# A minibinder against a DUF1905 domain, edit by edit

The starting design is an 83-residue minibinder that sets a helix and three strands against its target, a DUF1905 domain-containing protein.

Target sequence: MWPLRARTGEGSTAVDVTGEIVHWRGPSPFHFVRLPDELAAEVAEVSRDVTYGWGMVPVDAALGATRWTTSLFPKNGGYLLPVKDVVRRTEGVDVGDVVTVSMEIRVRR

Starting design: DKKMEKKLKEVVKVIKEEFLEYKERKRKEGLDAELNFAAYIAEDGDGIEVDLALDVNGELRYLEEFTVKDAEEARRRMRRILQ

The two are predicted to dock like this:
């Protein structure tokens, strides 16, 4: 059940993202869930109205009992949702697990 | 709040300025740099959180989430990232 923090009439929408946790190796290892293409297209349509910056889309995310803030990362024509190390450790999930993350795009104001 | 929103806008301006200088430098070296970032007031209201990814020739070079207190700190951080 989502928290009742959304302002009345703000039009904020939280959605579920189901996918496999994947790992990007590099100087700093990263973990993500990729958004389905249809949802990614919807995010792209609204992205310039919700952020200060370029390309990234700030979200509130939840997995199990753990919440975090992050930004959707545009890559290869879609979006990746970062799953922070503390979230993975707290919820006991890792690369290869299929998870469902609830996300809500953060609205300026 | 207006003080933090002003800091947010100043941080965004600095990040763009530092990257555009870097992008031009990389273009002269024959490389194509791209930046994606978002900045927002940190959840606890103390500082500006920046989510940032840097690509060079389509290859991800840097991806980090960090917090800065003001534009001066943002400029120092960007100069370290963009070396």

The binder's first strand makes backbone hydrogen bonds to target Tyr52 and Trp54, and its first helix covers the same two residues. Its second and third strands lie across target Phe30, Ser71 and Phe73, with salt bridges to target Lys75 and Lys84.

All structures here, and all gains or losses in binding, are computed rather than measured. Each variant edits the best binder so far, called the parent sequence.

## Leu8→Phe + Lys16→Trp + Tyr40→Trp + Asp51→Val

In this variant, predicted recognition of the target is far poorer than in the parent sequence. Larger aromatics replace the residues touching target Tyr52, Trp54 and Pro58, and valine cannot reproduce Asp51's hydrogen bonds to target Ser71. No reliable binding pose emerges, so the damage cannot be traced to one edit.

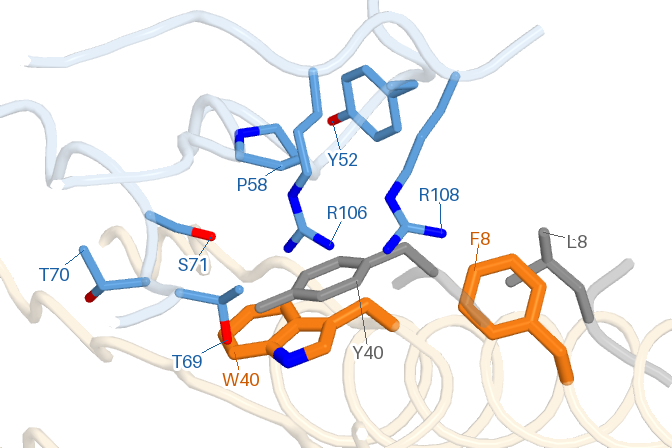
Tyr40→Trp and Leu8→Phe, with old side chains in gray, new ones in orange, and target residues including Tyr52, Pro58 and Arg106 in blue. In every panel, a dashed line is a polar contact in that particular model; the description keeps to bonds found in a majority of the models.

## Asn36→Ser + Glu43→Asp

The computed verdict on this pair is neutral for binding. Ser36 keeps the contact with target Pro74 and adds target Met56, while Asp43 trades a glancing touch on target Thr69 for a salt bridge to target Arg106. The new contacts bring no net gain, and the parent sequence stands.

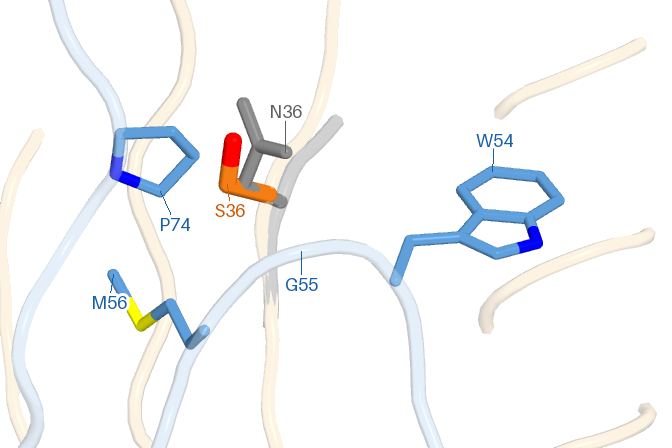
Asn36→Ser beside target Met56 and Pro74.

## Tyr40→Gln + Leu52→Ile

These edits are predicted to do essentially nothing to binding. Gln40 still rests on target Pro58 and hydrogen-bonds to target Arg106, where the tyrosine packed, which suggests that a ring is dispensable here. Ile52, like leucine, only grazes target Met56. Neither edit is kept.

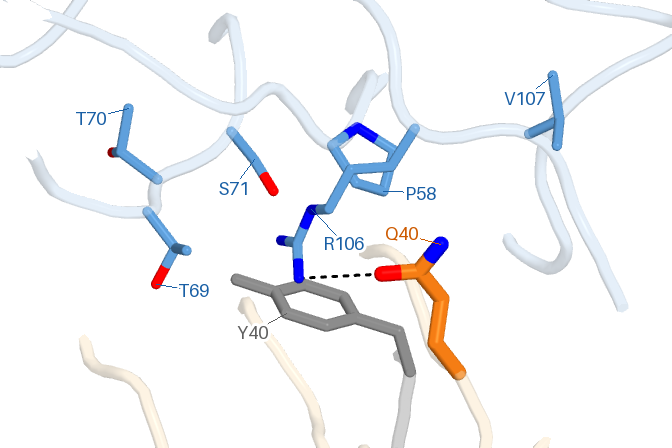
Tyr40→Gln with target Pro58 and Arg106.

## Phe37→His + Asp51→Thr

With these edits, modelled recognition falls far below that of the parent sequence, and the binder cannot be placed with confidence. Phe37 normally lies against target Gly53 and Trp54 in the paired strand, and Asp51 bonds to target Ser71. Disturbing either anchor could be responsible.

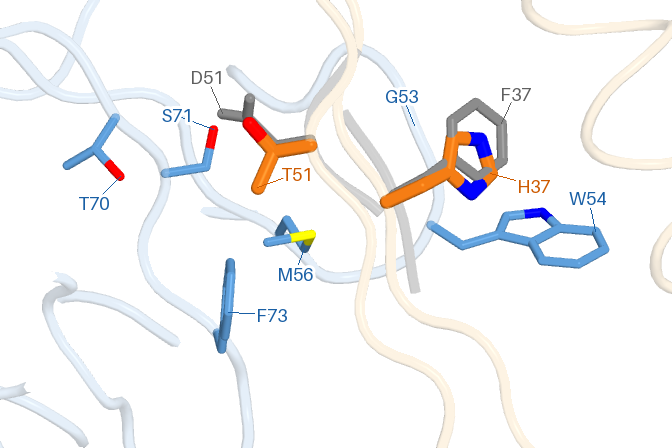
Phe37→His and Asp51→Thr with target Gly53, Trp54 and Ser71.

## Leu8→Tyr + Phe19→Tyr + Asn36→Leu + Leu60→Arg

This set is computed to destabilize binding. Position 8 shifts from target Tyr52 to target Arg108, and Arg60 gives up target Phe73 while bonding to the backbone of target Pro74. Tyr19 stays on target Trp54 and Leu36 adds target Met56, but the backbone bond to target Tyr52 and the salt bridge to target Lys75 disappear.

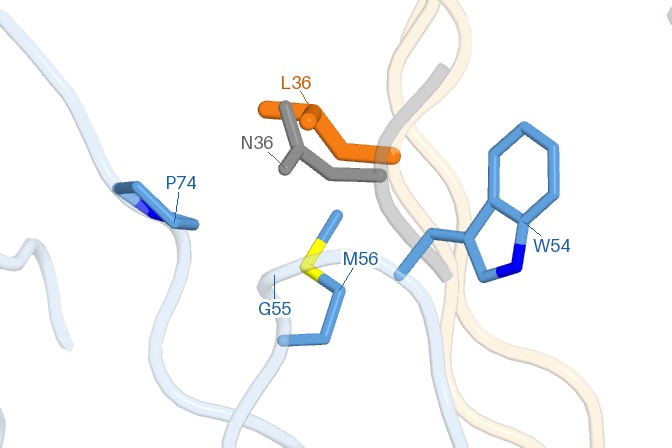
Asn36→Leu near target Trp54, Met56 and Pro74.

## Glu43→Asp + Asp55→Glu + Arg61→Tyr + Glu65→Phe

The prediction here is enhanced binding, and all four edits enter the parent sequence. Phe65 gives up a hydrogen bond to target Thr70 and a salt bridge to target Lys84, packing instead against both and against target Phe30 and Pro82. That largely nonpolar patch plausibly suits a ring better than a carboxylate.

Glu55 keeps the bridge to target Lys75 and reaches target Phe73, and Tyr61 finds target Pro27. Asp43 pairs with target Arg106, though close to the like charge of target Asp60. No single edit can take the credit.

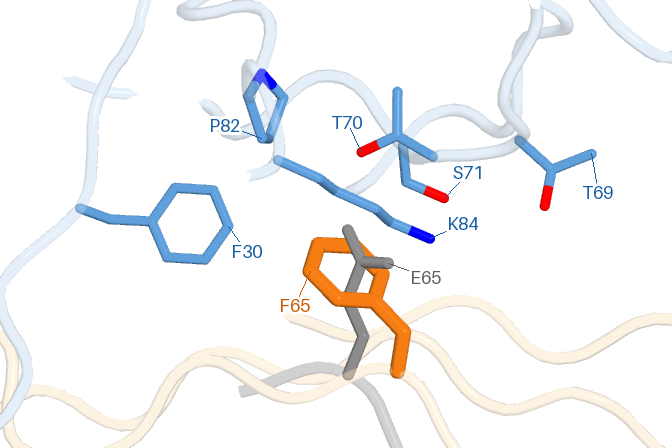
Glu65→Phe among target Phe30, Thr70, Pro82 and Lys84.

## Asp51→Glu + Tyr62→Phe

This variant is expected to recognize the target far less well than the new parent sequence. Glu51 still bonds to target Ser71 but loses its backbone and the packing on target Met56, so the longer acid may fit poorly. Phe65 also leaves target Phe30. Position 62 skims target Ser28 either way.

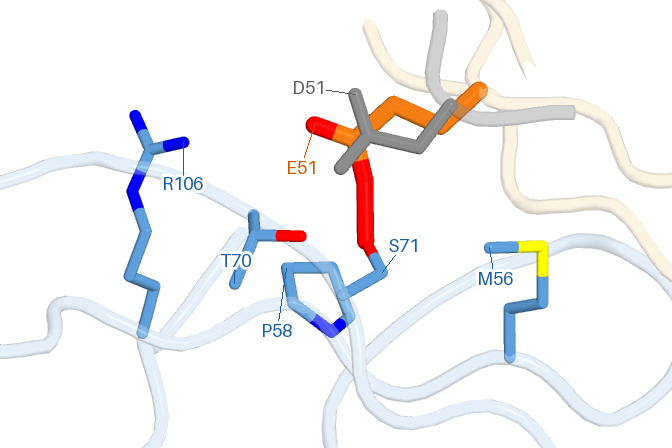
Asp51→Glu with target Met56, Thr70 and Ser71.

## Tyr61→Glu + Phe65→Glu

The modelled effect on binding is destabilizing. Glu61 still meets target Pro27, while Glu65 recovers the salt bridge to target Lys84 but abandons target Phe30, Thr70 and Pro82. This supports a ring at 65, although the other edit and hydrogen bonds lost elsewhere may contribute.

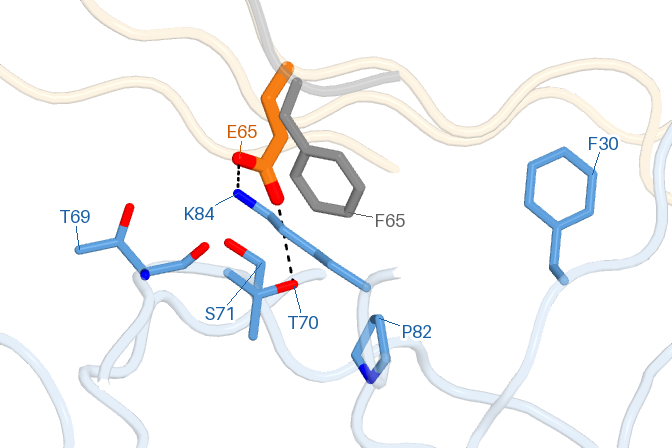
Phe65→Glu with target Phe30, Pro82 and Lys84.

## Lys16→Phe + Asn36→Leu

This pair reduces predicted binding. Leu36 exchanges target Phe73 for target Gly55. Phe16 touches target Trp54 as the lysine did, but binder Phe19, Leu20 and Leu35 all lose that tryptophan, suggesting that the hydrophobic cradle around it has been disturbed.

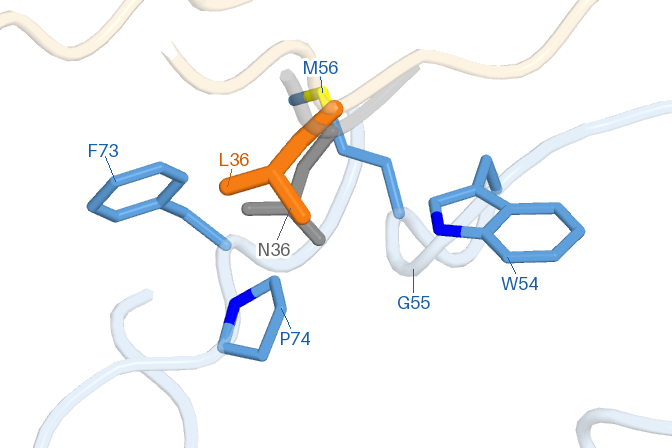
Asn36→Leu beside target Gly55, Met56, Phe73 and Pro74.

## Asp43→Tyr + Leu63→Tyr

In this double tyrosine variant, computed recognition is poorer than in the parent sequence. Tyr43 forfeits the salt bridge to target Arg106 and finds no lasting partner. Tyr63 keeps target Phe30 and reaches target Met56 and Pro82, but loses target Phe32 and its own backbone's bond to target Ser28.

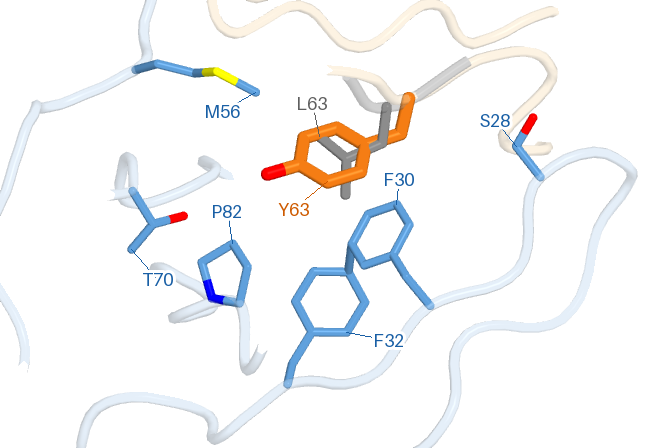
Leu63→Tyr among target Ser28, Phe30, Phe32 and Pro82.

## Asp46→Glu + Tyr62→Ile

The predicted verdict is stabilizing for binding, and both edits are carried forward. The contacts do not explain it: loop position 46 has no persistent contact with the target before or after, and position 62 only brushes target Ser28.

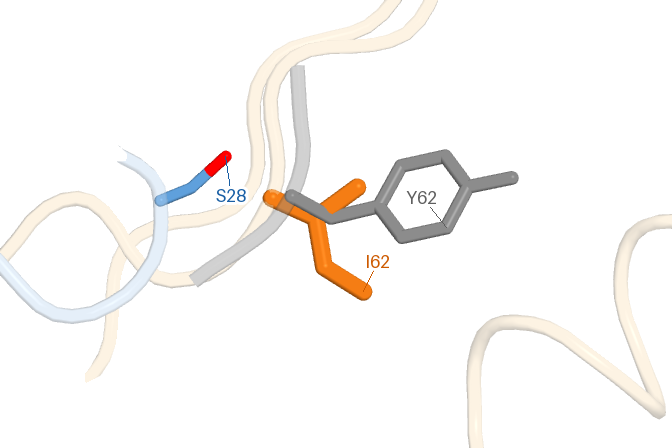
Tyr62→Ile near target Ser28.

## Leu8→Phe + Glu55→Asp

The computed call on these edits is reduced binding. The shorter Asp55 scarcely reaches target Lys75 and loses target Phe73, although aspartate did make that salt bridge in the starting design. Phe8 stays on target Tyr52, but binder Phe19, Leu20 and Leu35 come off target Trp54. Either edit could be costly.

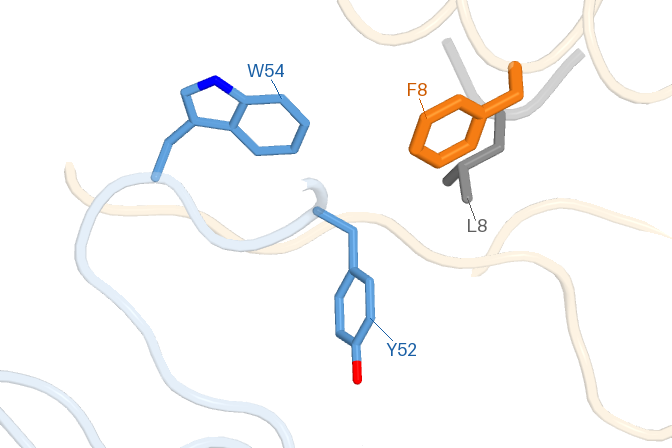
Leu8→Phe with target Tyr52 and Trp54.

## Leu52→Val + Leu63→Tyr

Here recognition is predicted to be weaker than in the parent sequence. Val52 remains at the margin of target Met56. Tyr63 swaps target Phe32 for target Pro82, while binder Phe65 loses target Phe30, Thr70 and Pro82. The two binder rings may be competing for one patch.

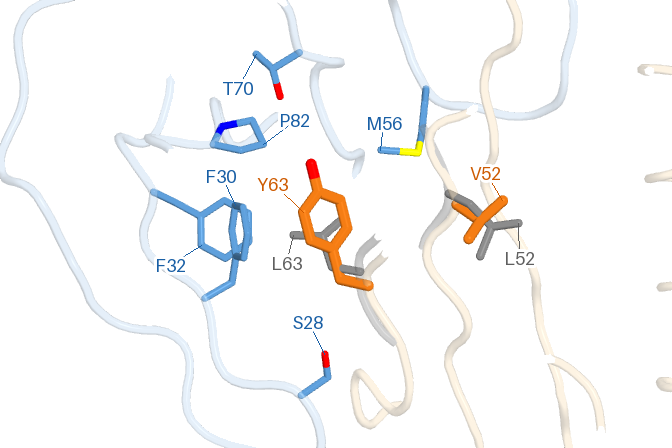
Leu63→Tyr and Leu52→Val with target Phe30, Phe32, Met56 and Pro82.

## Lys16→Leu + Asp51→Tyr

This combination is strongly destabilizing for modelled binding. Tyr51 spreads over target Pro58, Thr69, Thr70 and Ser71 and bonds to target Arg106, but the hydrogen bonds to target Ser71 are gone. Leu16 holds target Trp54 while binder Phe19, Leu20 and Leu35 release it. The added packing apparently cannot repay those losses.

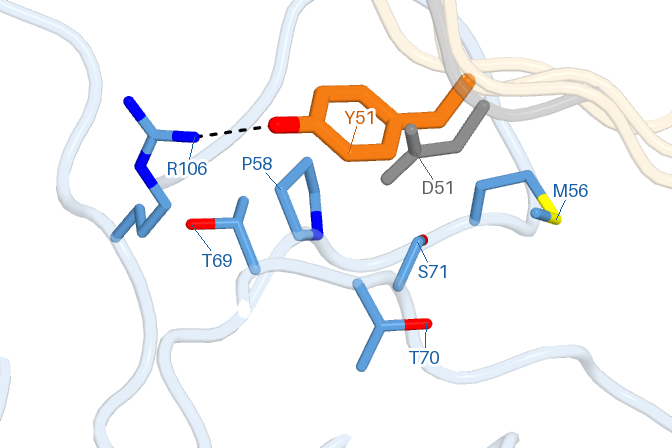
Asp51→Tyr with target Pro58, Thr70, Ser71 and Arg106.

## Glu5→Val + Leu63→His

These edits are predicted to reduce binding sharply. Position 5 hardly meets target Tyr52 in either form. His63 keeps target Phe30 and touches target Phe73 and Pro82, but loses target Phe32 and the bond to target Ser28. A polar ring in this hydrophobic patch is the likelier cause, though it is not isolated.

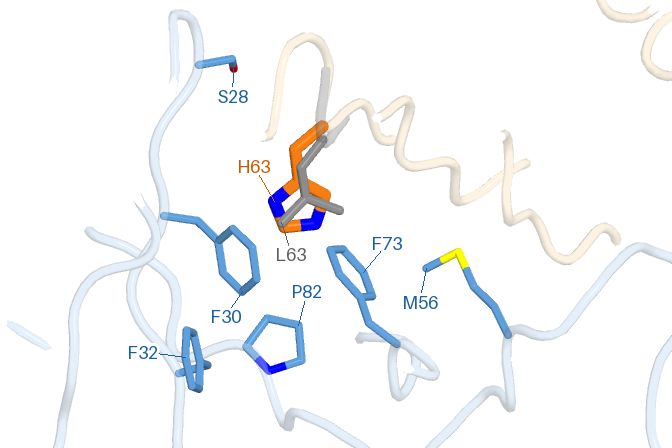
Leu63→His among target Phe30, Phe32, Phe73 and Pro82.

## Asp51→His + Ile62→Ala

In this variant, modelled recognition improves over the parent sequence, and both edits are kept. His51 preserves the packing on target Met56 and a hydrogen bond to target Ser71, adds packing on target Thr69 and Thr70, and bonds to the latter's backbone. An imidazole can plausibly cover more surface while still satisfying this polar strand.

Binder Asp43 also no longer sits close to target Asp60. Ala62 stays peripheral to target Ser28, but may share in the gain.

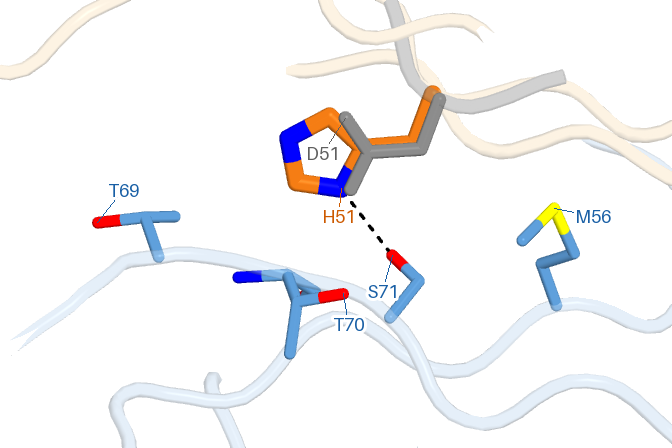
Asp51→His with target Met56, Thr69, Thr70 and Ser71.

## Asp43→Trp + Glu55→Gln

The computed verdict is destabilizing for binding. Trp43 leans on target Arg106 and Gln55 hydrogen-bonds to target Lys75, each in place of a salt bridge. New contacts, including Gln55 on target Trp24, seem not to make up for the lost charge pairing.

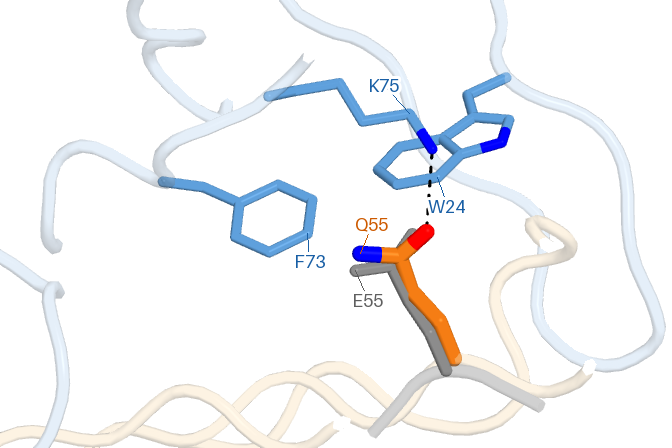
Glu55→Gln with target Trp24, Phe73 and Lys75.

## Asn36→Ile + Ala38→Leu

The prediction for this pair is greatly reduced binding, with no trustworthy pose to inspect. In the parent sequence, Asn36 sits against target Met56 and Pro74, and Ala38 against target Met56 and Pro58. Branched hydrophobic side chains may crowd this closely paired strand.

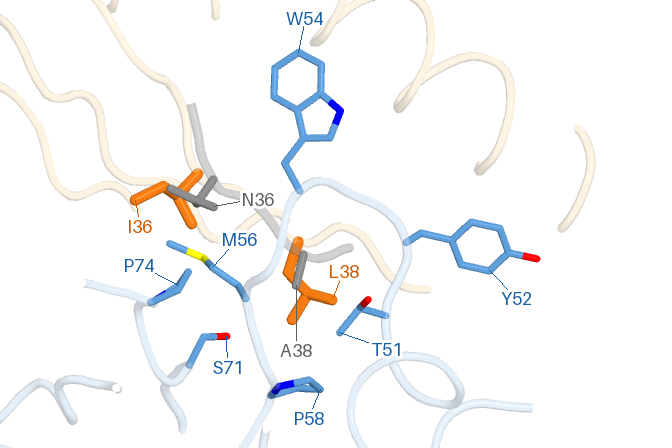
Ala38→Leu and Asn36→Ile with target Met56, Pro58 and Pro74.

## Leu60→Phe + Tyr61→Met

Expected recognition is poorer in this variant than in the parent sequence. Phe60 retains the leucine's contacts and adds target Trp24, and Met61 stays on target Pro27. The losses lie elsewhere, as Ala53 leaves target Met56 and Leu63 leaves target Pro82, perhaps because the sheet settles differently.

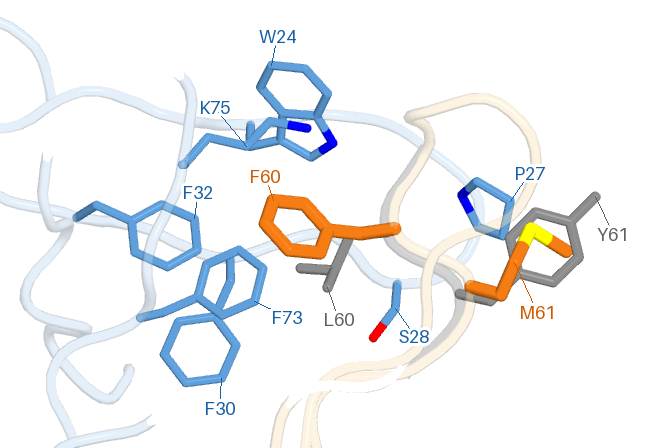
Leu60→Phe and Tyr61→Met with target Trp24, Pro27, Phe32 and Phe73.

## The final design and what the target wants

The best design is the Asp51→His + Ile62→Ala variant: DKKMEKKLKEVVKVIKEEFLEYKERKRKEGLDAELNFAAYIADDGEGIEVHLALEVNGELYALEFFTVKDAEEARRRMRRILQ

Relative to the start, it carries Glu43→Asp + Asp46→Glu + Asp51→His + Asp55→Glu + Arg61→Tyr + Tyr62→Ala + Glu65→Phe. It fares far better in the predictions, and its interface is modelled with confidence.

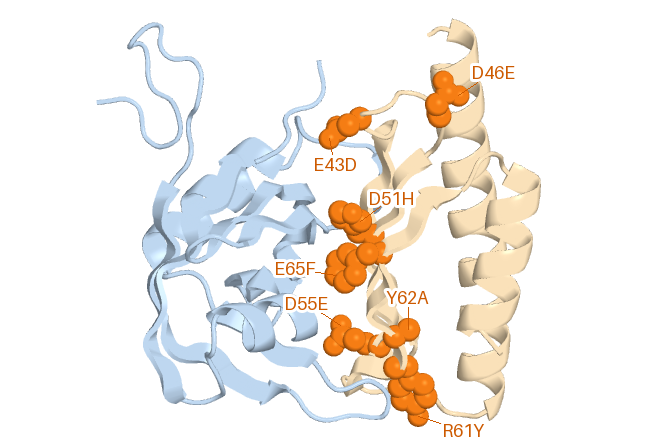
The final complex, with the target in pale blue, the binder in pale orange and side chains that differ from the start as orange spheres.

Because edits always came in groups, preferences at single positions are inferences. The predictions favor keeping the backbone pairing of binder Phe37 and Ala39 with target Trp54 and Tyr52, with compact residues at 36 and 38. They also favor leaving Leu8 on target Tyr52, and Lys16, Phe19, Leu20 and Leu35 around target Trp54.

Across the sheet, they favor Leu60, Leu63 and Phe65 on the hydrophobic surface formed by target Phe30, Phe32, Phe73 and Pro82. Binder position 51 suits a side chain that hydrogen-bonds to both target Ser71 and the nearby backbone, as histidine and aspartate do. At the edges, Asp43 and Glu55 supply acids for target Arg106 and Lys75, while binder position 40 appears to accept tyrosine or glutamine.

The predictions disfavor variants with aromatics at binder positions 8, 16 or 63, with valine, threonine, glutamate or tyrosine at 51, with bulk at 36 and 38, or without the edge acids. A larger side chain that gains contacts while its neighbors lose theirs is generally a poor trade on this surface.